# Nanobody mutations against a DUF4280 protein

The target is a DUF4280 domain-containing protein from Francisellaceae.

Target sequence: MSNFVVNNALLKCSFGTTPTPLTILPKGSLVKGQSQLAATINDHIPMVNIKPFGMCNSPSNPAGMGKPIVPTPCPCVPIIPSPWTPPATKTKVNGQPALLKNAICMCVWGGQISINTPGQMIITAK

Starting nanobody, numbered sequentially along the chain: QVQLVESGGGLVQAGGSLRLSCGASGTTERIQAMGWYRQASGKQRELVASIYEVDGTIYADSVKGRFTISRDNAKNTVYLQMNSLKPEDTAVYYCKAIEIRGGKLSFYWGQGTQVTVSS

Here is the predicted structure of the unmutated complex.
């Protein structure tokens, strides 16, 4: 059981300097938790669902490539090719597995993106 | 494979404008983002601007409000409109494309185009 994730959940990246809110766009039937649109594991599209985490401290980000000692932060350029994992096993939103608080996704620059607050604290799912 | 060709660089007076173009050719349907980087003499290459397939944009703080990145989807061409140019903008400007194919990440770079801003 983990918390159901909704619009305006607060995300963090392991290399990001600033947390950023998750943005869920209306699709099909409007499925909500606590008056906010419900998220799915497919809500990982850069600049749509997941916006920059401020600056990025990743040594792999080309904008921050320099000497290995102390990287100067560079603008976050999120590239997130795969959905959130693990999916909910029993709960779907518009035919897609629901996003739960325990899920992560990965930025190609090595950042692990996790859910700091799920946007609601009452509804749990599996 | 993706090939990138830049054009539009040159010499311009401070306060002037230039428009850079980057045409992408080859197998372009898996390009996730394109952008511009610049390298001034004696400095490291730095991000100037990026634009995503979904038209989201990212700018370096040093160029916000002066530079605009845009894309022509029909031509697979990305533009950088550079206004209010300063001598500090003098650099070689490189186009970059980021491709994701089957989960594999690839980067493509253009040959670079010189921008020189005279005082």
């Amino acid at each position: 059981m983990s918390n159901f994730v909704v619009n305006n959940a607060l995300l963090k990246c392991s290399f990001g300097t600033t947390p950023t809110p998750l943005t869920i766009l209306p699709k099909g039937s409007l499925v909500k938790g606590q008056s906010q649109l419900a998220a799915t594991i497919n809500d990982h599209i850069p600049m749509v669902n997941i916006k920059p985490f401020g600056m990025c401290n990743s040594p792999s980000n080309p904008a921050g490539m320099g000497k290995p000692i102390v990287p100067t932060p560079c603008p976050c350029v999120p590239i997130i090719p795969s959905p959130w994992t693990p999916p909910a096993t029993k709960t779907k939103v518009n035919g897609q597995p629901a996003l739960l608080k325990n899920a992560i996704c990965m930025c190609v620059w090595g950042g692990q993106i996790s859910i700091n607050t799920p946007g609601q604290m009452i509804i749990t799912a599996k | 494979q993706v090939q990138l060709v830049e054009s539009g660089g040159g010499l311009v007076q401070a306060g002037g404008s230039l428009r850079l173009s980057c045409g992408a050719s080859g197998t372009t349907e898996r390009i996730q983002a394109m952008g511009w980087y610049r390298q001034a003499s004696g400095k490291q290459r730095e991000l100037v601007a990026s634009i995503y397939e979904v038209d989201g944009t990212i700018y370096a703080d040093s160029v916000k409000g002066r530079f605009t990145i845009s894309r022509d989807n029909a031509k697979n061409t990305v533009y950088l409109q550079m206004n209010s140019l300063k001598p500090e903008d003098t650099a070689v400007y490189y186009c970059k494309a980021i491709e994701i194919r089957g989960g594999k990440l690839s980067f493509y770079w253009g040959q670079g185009t010189q921008v020189t801003v005279s005082s």

All structures and binding effects here are model predictions, and experiments might show something different.

## 1. What happens when the nanobody takes Tyr52Phe and Phe107Val?

The pair is predicted to destabilize the complex, so the starting design remains the baseline. Tyr52, in CDR2, rests against the target's Pro46, Met47, Pro78 and Ile79 and hydrogen-bonds to the Pro78 backbone, while Phe107, in CDR3, meets target Trp109. Losing the tyrosine hydroxyl or shrinking position 107 could be responsible, but the candidate has no reliable pose to examine.

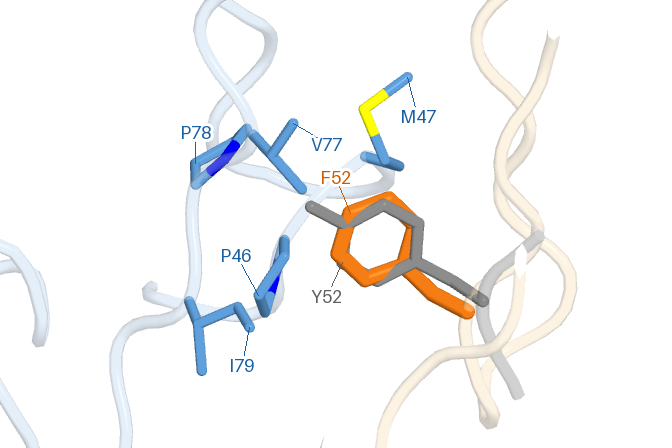
Tyr52Phe near target Pro46, Met47, Pro78 and Ile79, with the old side chain gray, the new one orange and target residues blue. These views use one predicted model apiece and draw its polar contacts as dashes; only those that persist from model to model count as bonds in the text.

## 2. How does Ser50Pro fare alongside Phe107Val?

This combination is expected to hurt, and the baseline stands. Ser50, in CDR2, only grazes target Val77. Proline might distort the strand there, and valine might fall short of target Trp109, but with the binding mode uncertain, neither can be singled out.

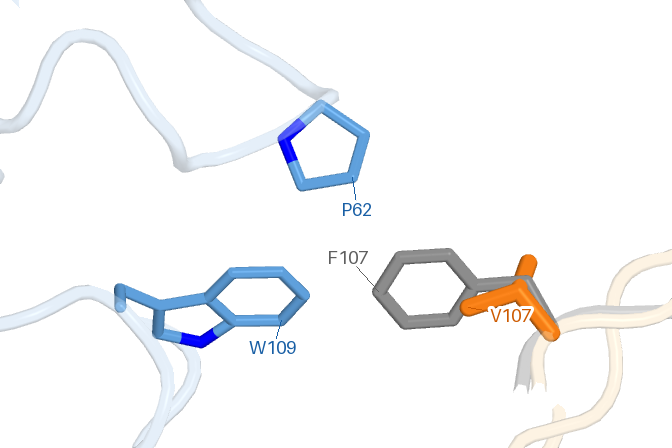
Phe107Val, overlaid on the earlier pose, with target Pro62 and Trp109.

## 3. What do Tyr52Val and Gly56Gln do in CDR2?

They are predicted to destabilize the complex and are dropped. Valine lacks both the reach and the hydroxyl that Tyr52 offers target Pro78, and glutamine adds bulk where Gly56 brushes target Met47. Either could explain why no convincing pose emerges.

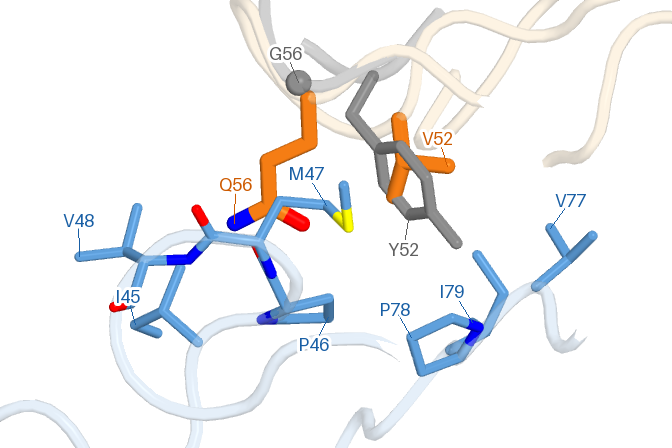
Tyr52Val and Gly56Gln, overlaid on the earlier pose, with target Pro46, Met47, Pro78 and Ile79.

## 4. What is the effect of Tyr52Trp with Phe107Trp?

The two tryptophans are expected to hurt, leaving the baseline unchanged. Larger rings may not fit where Tyr52 meets target Met47 and Pro78, or where Phe107 meets target Trp109. The model cannot place this candidate with confidence, so crowding is only a guess.

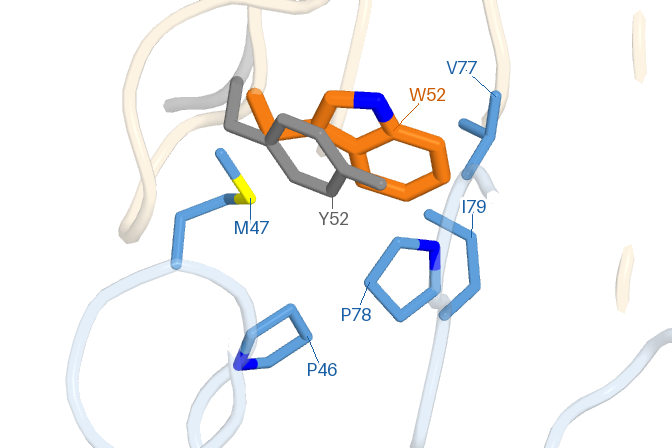
Tyr52Trp with target Pro46, Met47, Val77, Pro78 and Ile79.

## 5. How does Asp55Gly change things?

It is predicted to stabilize the complex greatly and enters the baseline. Neither residue at this CDR2 position makes a lasting target contact. The gains appear in the nanobody's framework, where Gln44 now hydrogen-bonds to target Thr72 and its own Trp109 lies against target Met65. The effect seems indirect: glycine may ease the CDR2 turn, or removing a charge may suit the largely nonpolar surface nearby.

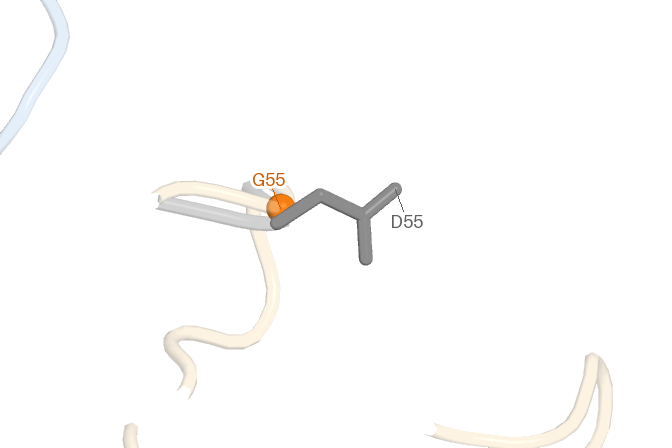
Asp55Gly, with no target residue close enough to be drawn.

## 6. What follows from Gly56Glu?

This mutation is expected to hurt badly and is discarded. Gly56 just touches target Met47, and the glutamate candidate has no dependable pose. The CDR2 turn may need glycine's flexibility, or a charged side chain may sit poorly beside methionine.

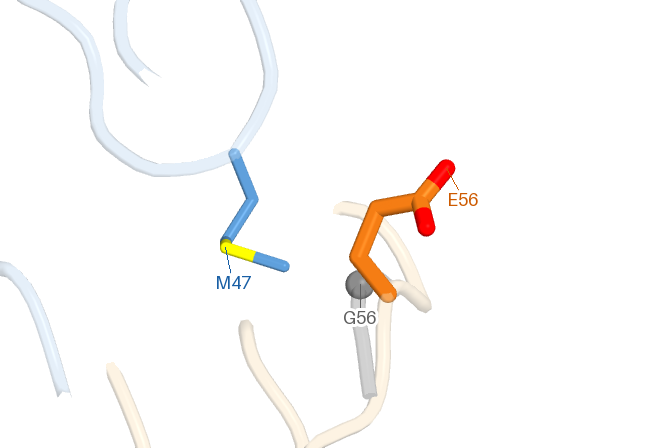
Gly56Glu beside target Met47.

## 7. How do Val54Ala and Phe107Tyr perform together?

The pair is predicted to destabilize the complex severely, so the baseline holds. Alanine trims the CDR2 side chain that meets target Val48, while tyrosine adds a hydroxyl to the ring against target Trp109. Lost hydrophobic contact and an awkward hydroxyl are both plausible, and no trustworthy pose is available to separate them.

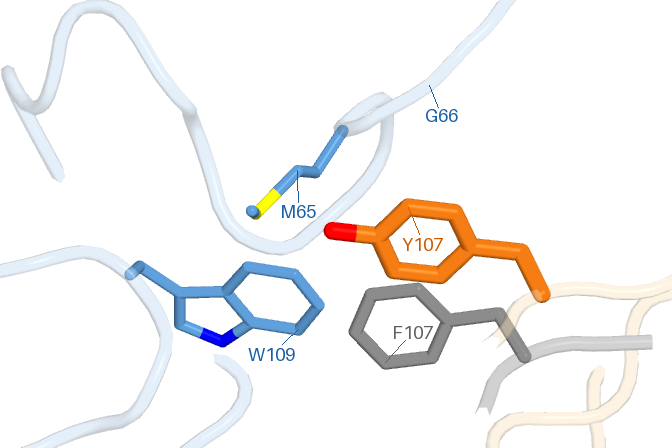
Phe107Tyr with target Met65, Gly66 and Trp109.

## 8. What comes of Arg30Ser with Leu105Pro?

Together they are expected to help, and both join the baseline. Position 30, in CDR1, has no stable target contact before or after. In CDR3, Pro105 keeps leucine's contact with target Val108. Nanobody Gln32 now reaches target Pro46, and nanobody Gln44 takes over from nanobody Trp109 against target Met65. Proline may stiffen the loop in a useful shape, though the gain cannot be assigned to one mutation.

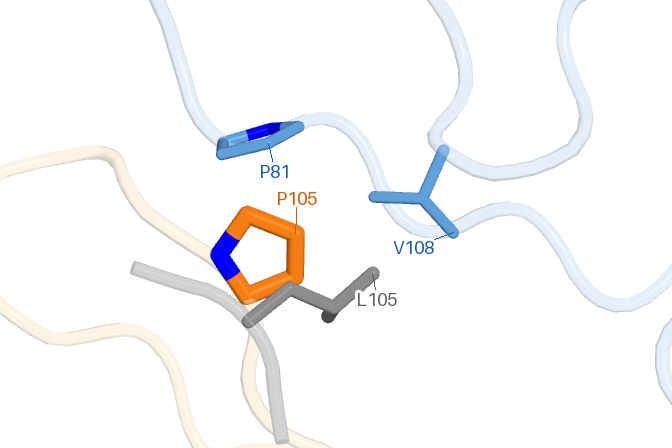
Leu105Pro with target Pro81 and Val108.

## 9. What does Thr57Ile do?

It is predicted to leave stability essentially unchanged and is not kept. Both side chains at this CDR2 position merely skim target Met47, so the extra hydrophobic surface probably has little to rest against.

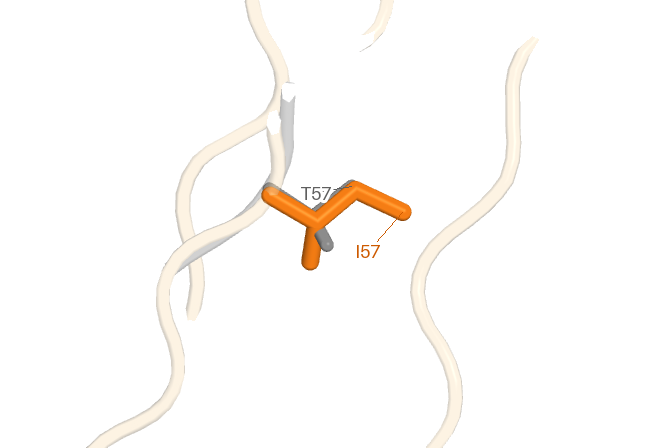
Thr57Ile, with no target residue near enough to be drawn.

## 10. How does the complex respond to Lys96Met?

The mutation is expected neither to help nor to hurt, so lysine stays. Lys96, at the base of CDR3, hydrogen-bonds to the backbone of target Pro62, whereas methionine holds no regular contact. Nanobody Gln44 also leaves target Met65. In exchange, nanobody Arg45 forms a backbone-to-backbone hydrogen bond with that methionine, and nanobody Trp109 meets target Pro62. These changes appear to cancel.

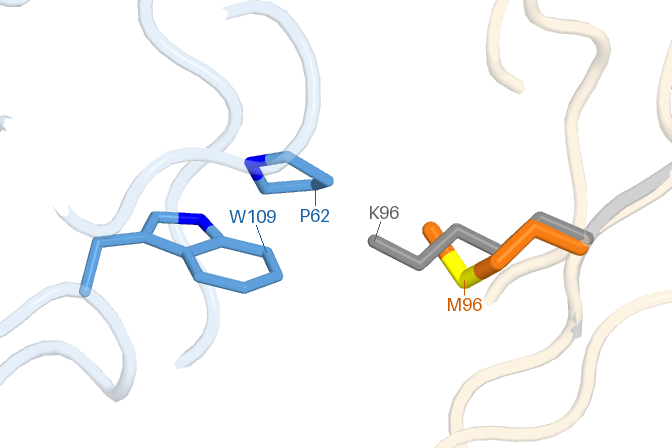
Lys96Met with target Pro62 and Trp109.

## 11. What happens with Tyr52Arg?

Arginine is predicted to destabilize the complex sharply and is rejected. In the baseline, Tyr52 touches target Pro46, Met47, Val77, Pro78 and Ile79 and keeps its bond to the Pro78 backbone. Arginine can donate hydrogen bonds too, yet yields no credible pose. A flexible, charged chain is probably a poor match for this nonpolar patch.

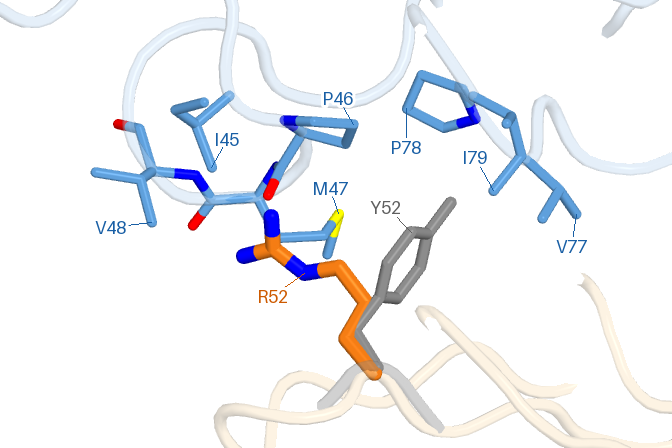
Tyr52Arg, overlaid on the earlier pose, with target Pro46, Met47, Val77, Pro78 and Ile79.

## 12. How does Tyr52Glu fare with Gly56Ser?

This candidate is expected to hurt considerably, and the baseline is retained. Its placement is unresolved. Ionized glutamate cannot donate a hydrogen bond to target Pro78 and would bring charge into the hydrophobic patch. Replacing the glycine beside target Met47 may add to the cost.

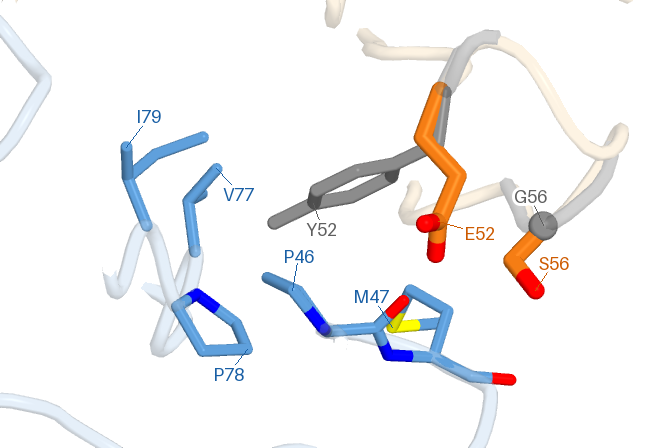
Tyr52Glu and Gly56Ser, overlaid on the earlier pose, with target Pro46, Met47, Val77, Pro78 and Ile79.

## 13. What about Tyr52Gln?

Glutamine is predicted to destabilize the complex markedly, so tyrosine stays. Although neutral and able to donate a hydrogen bond, it gives no reliable pose. Charge alone therefore seems not to explain the earlier losses. The patch around target Met47 and Pro78 probably calls for tyrosine's particular shape and reach.

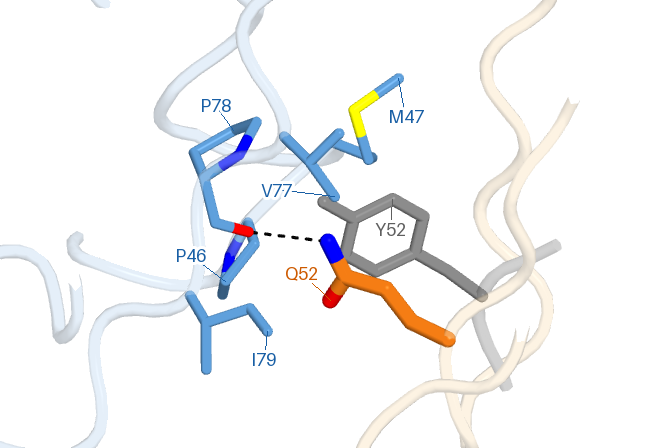
Tyr52Gln with target Pro46, Met47, Val77, Pro78 and Ile79.

## 14. What do Gly103Gln and Phe107His do in CDR3?

They are predicted to stabilize the complex, and both are carried forward. Gly103 hardly touched target Pro81 and Ser82, but glutamine lies against Ser82 and hydrogen-bonds to it. His107 keeps phenylalanine's contact with target Trp109 while losing the one with Val108, and nanobody Trp109 gains target Pro62. The new polar contact is an appealing explanation, though neither mutation is tested alone.

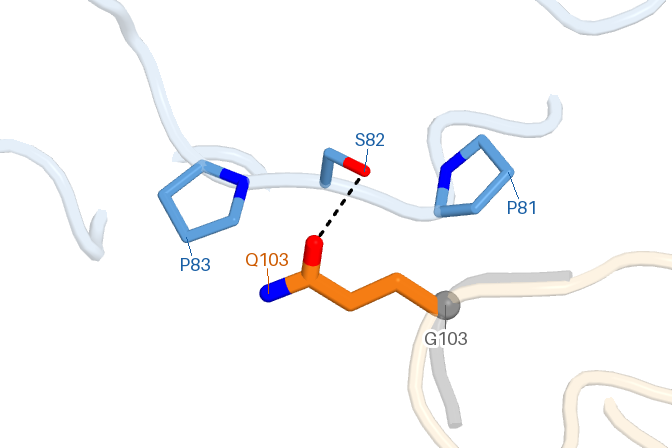
Gly103Gln with target Pro81, Ser82 and Pro83.

## 15. What is the result of Tyr52Phe with Ile98Leu?

Expected to hurt substantially, the pair is set aside, and its pose is uncertain. Phenylalanine lacks the hydroxyl that presumably bonds to target Pro78. Leucine moves the branch point of a CDR3 side chain that sits against target Ile79 and Trp109. Both Tyr52Phe candidates lose ground, which points toward the hydroxyl, but each carries a second mutation.

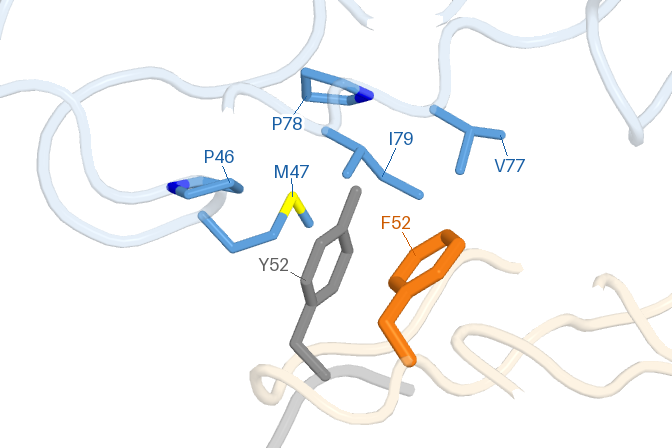
Tyr52Phe with target Pro46, Met47, Val77, Pro78 and Ile79.

## 16. What does Ser50Tyr do?

Tyrosine is expected to help and becomes part of the baseline. Where serine only grazed target Val77, the ring makes full contact, and nanobody His107 now reaches target Val108 as well. The larger side chain probably fills spare room over a hydrophobic residue.

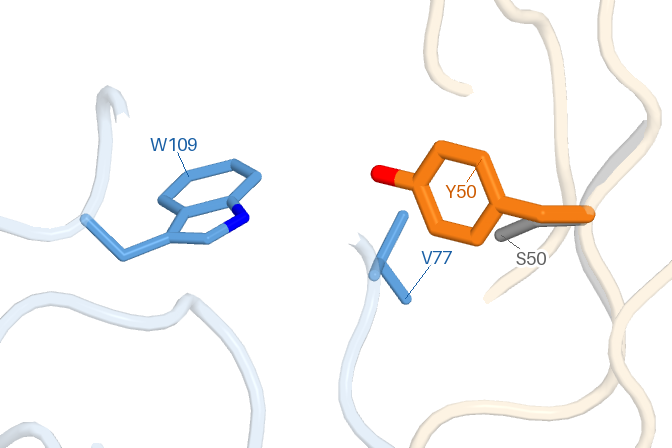
Ser50Tyr with target Val77 and Trp109.

## What does this target want from a binder?

The best design carries Arg30Ser, Ser50Tyr, Asp55Gly, Gly103Gln, Leu105Pro and Phe107His. It has a confidently modelled interface and is predicted to form a far more stable complex than the starting nanobody.

Final sequence: QVQLVESGGGLVQAGGSLRLSCGASGTTESIQAMGWYRQASGKQRELVAYIYEVGGTIYADSVKGRFTISRDNAKNTVYLQMNSLKPEDTAVYYCKAIEIRGQKPSHYWGQGTQVTVSS

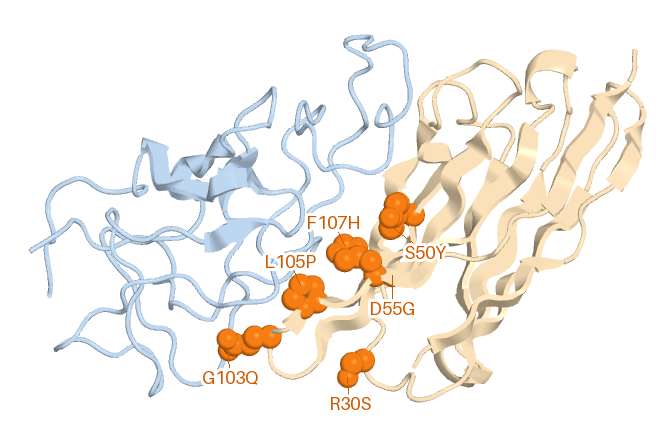
The whole final complex, with the target pale blue, the nanobody pale orange and side chains that differ from the start as orange spheres.

The predictions favor nonpolar coverage of the target's proline-rich loops, supported by well-placed hydrogen bonds. In CDR2, they favor Tyr52 against target Pro46, Met47, Pro78 and Ile79, with its bond to the Pro78 backbone. Around it, Tyr50 covers target Val77, Val54 meets target Val48, and Ile58 spans target Met47, Pro52 and Val77. Glycine is preferred at nanobody positions 55 and 56.

In CDR3, the favored design sets hydrophobic Ile98, Ile100 and Pro105 against target Ile79, Pro81, Val108 and Trp109. It also has a compact ring at 107 against target Trp109 and a hydrogen-bonding glutamine at 103 for target Ser82. The framework contributes too: Gln44 bonds to target Pro68 and Thr72, Tyr37, Arg45 and Trp109 gather at target Pro62, and Leu47 meets target Pro75.

The predictions argue against replacing nanobody Tyr52 or Gly56, most directly with arginine or glutamine at 52 and glutamate at 56. Valine, tryptophan and tyrosine at 107, proline at 50, alanine at 54 and leucine at 98 appear only in unfavorable pairs, so their individual costs remain uncertain.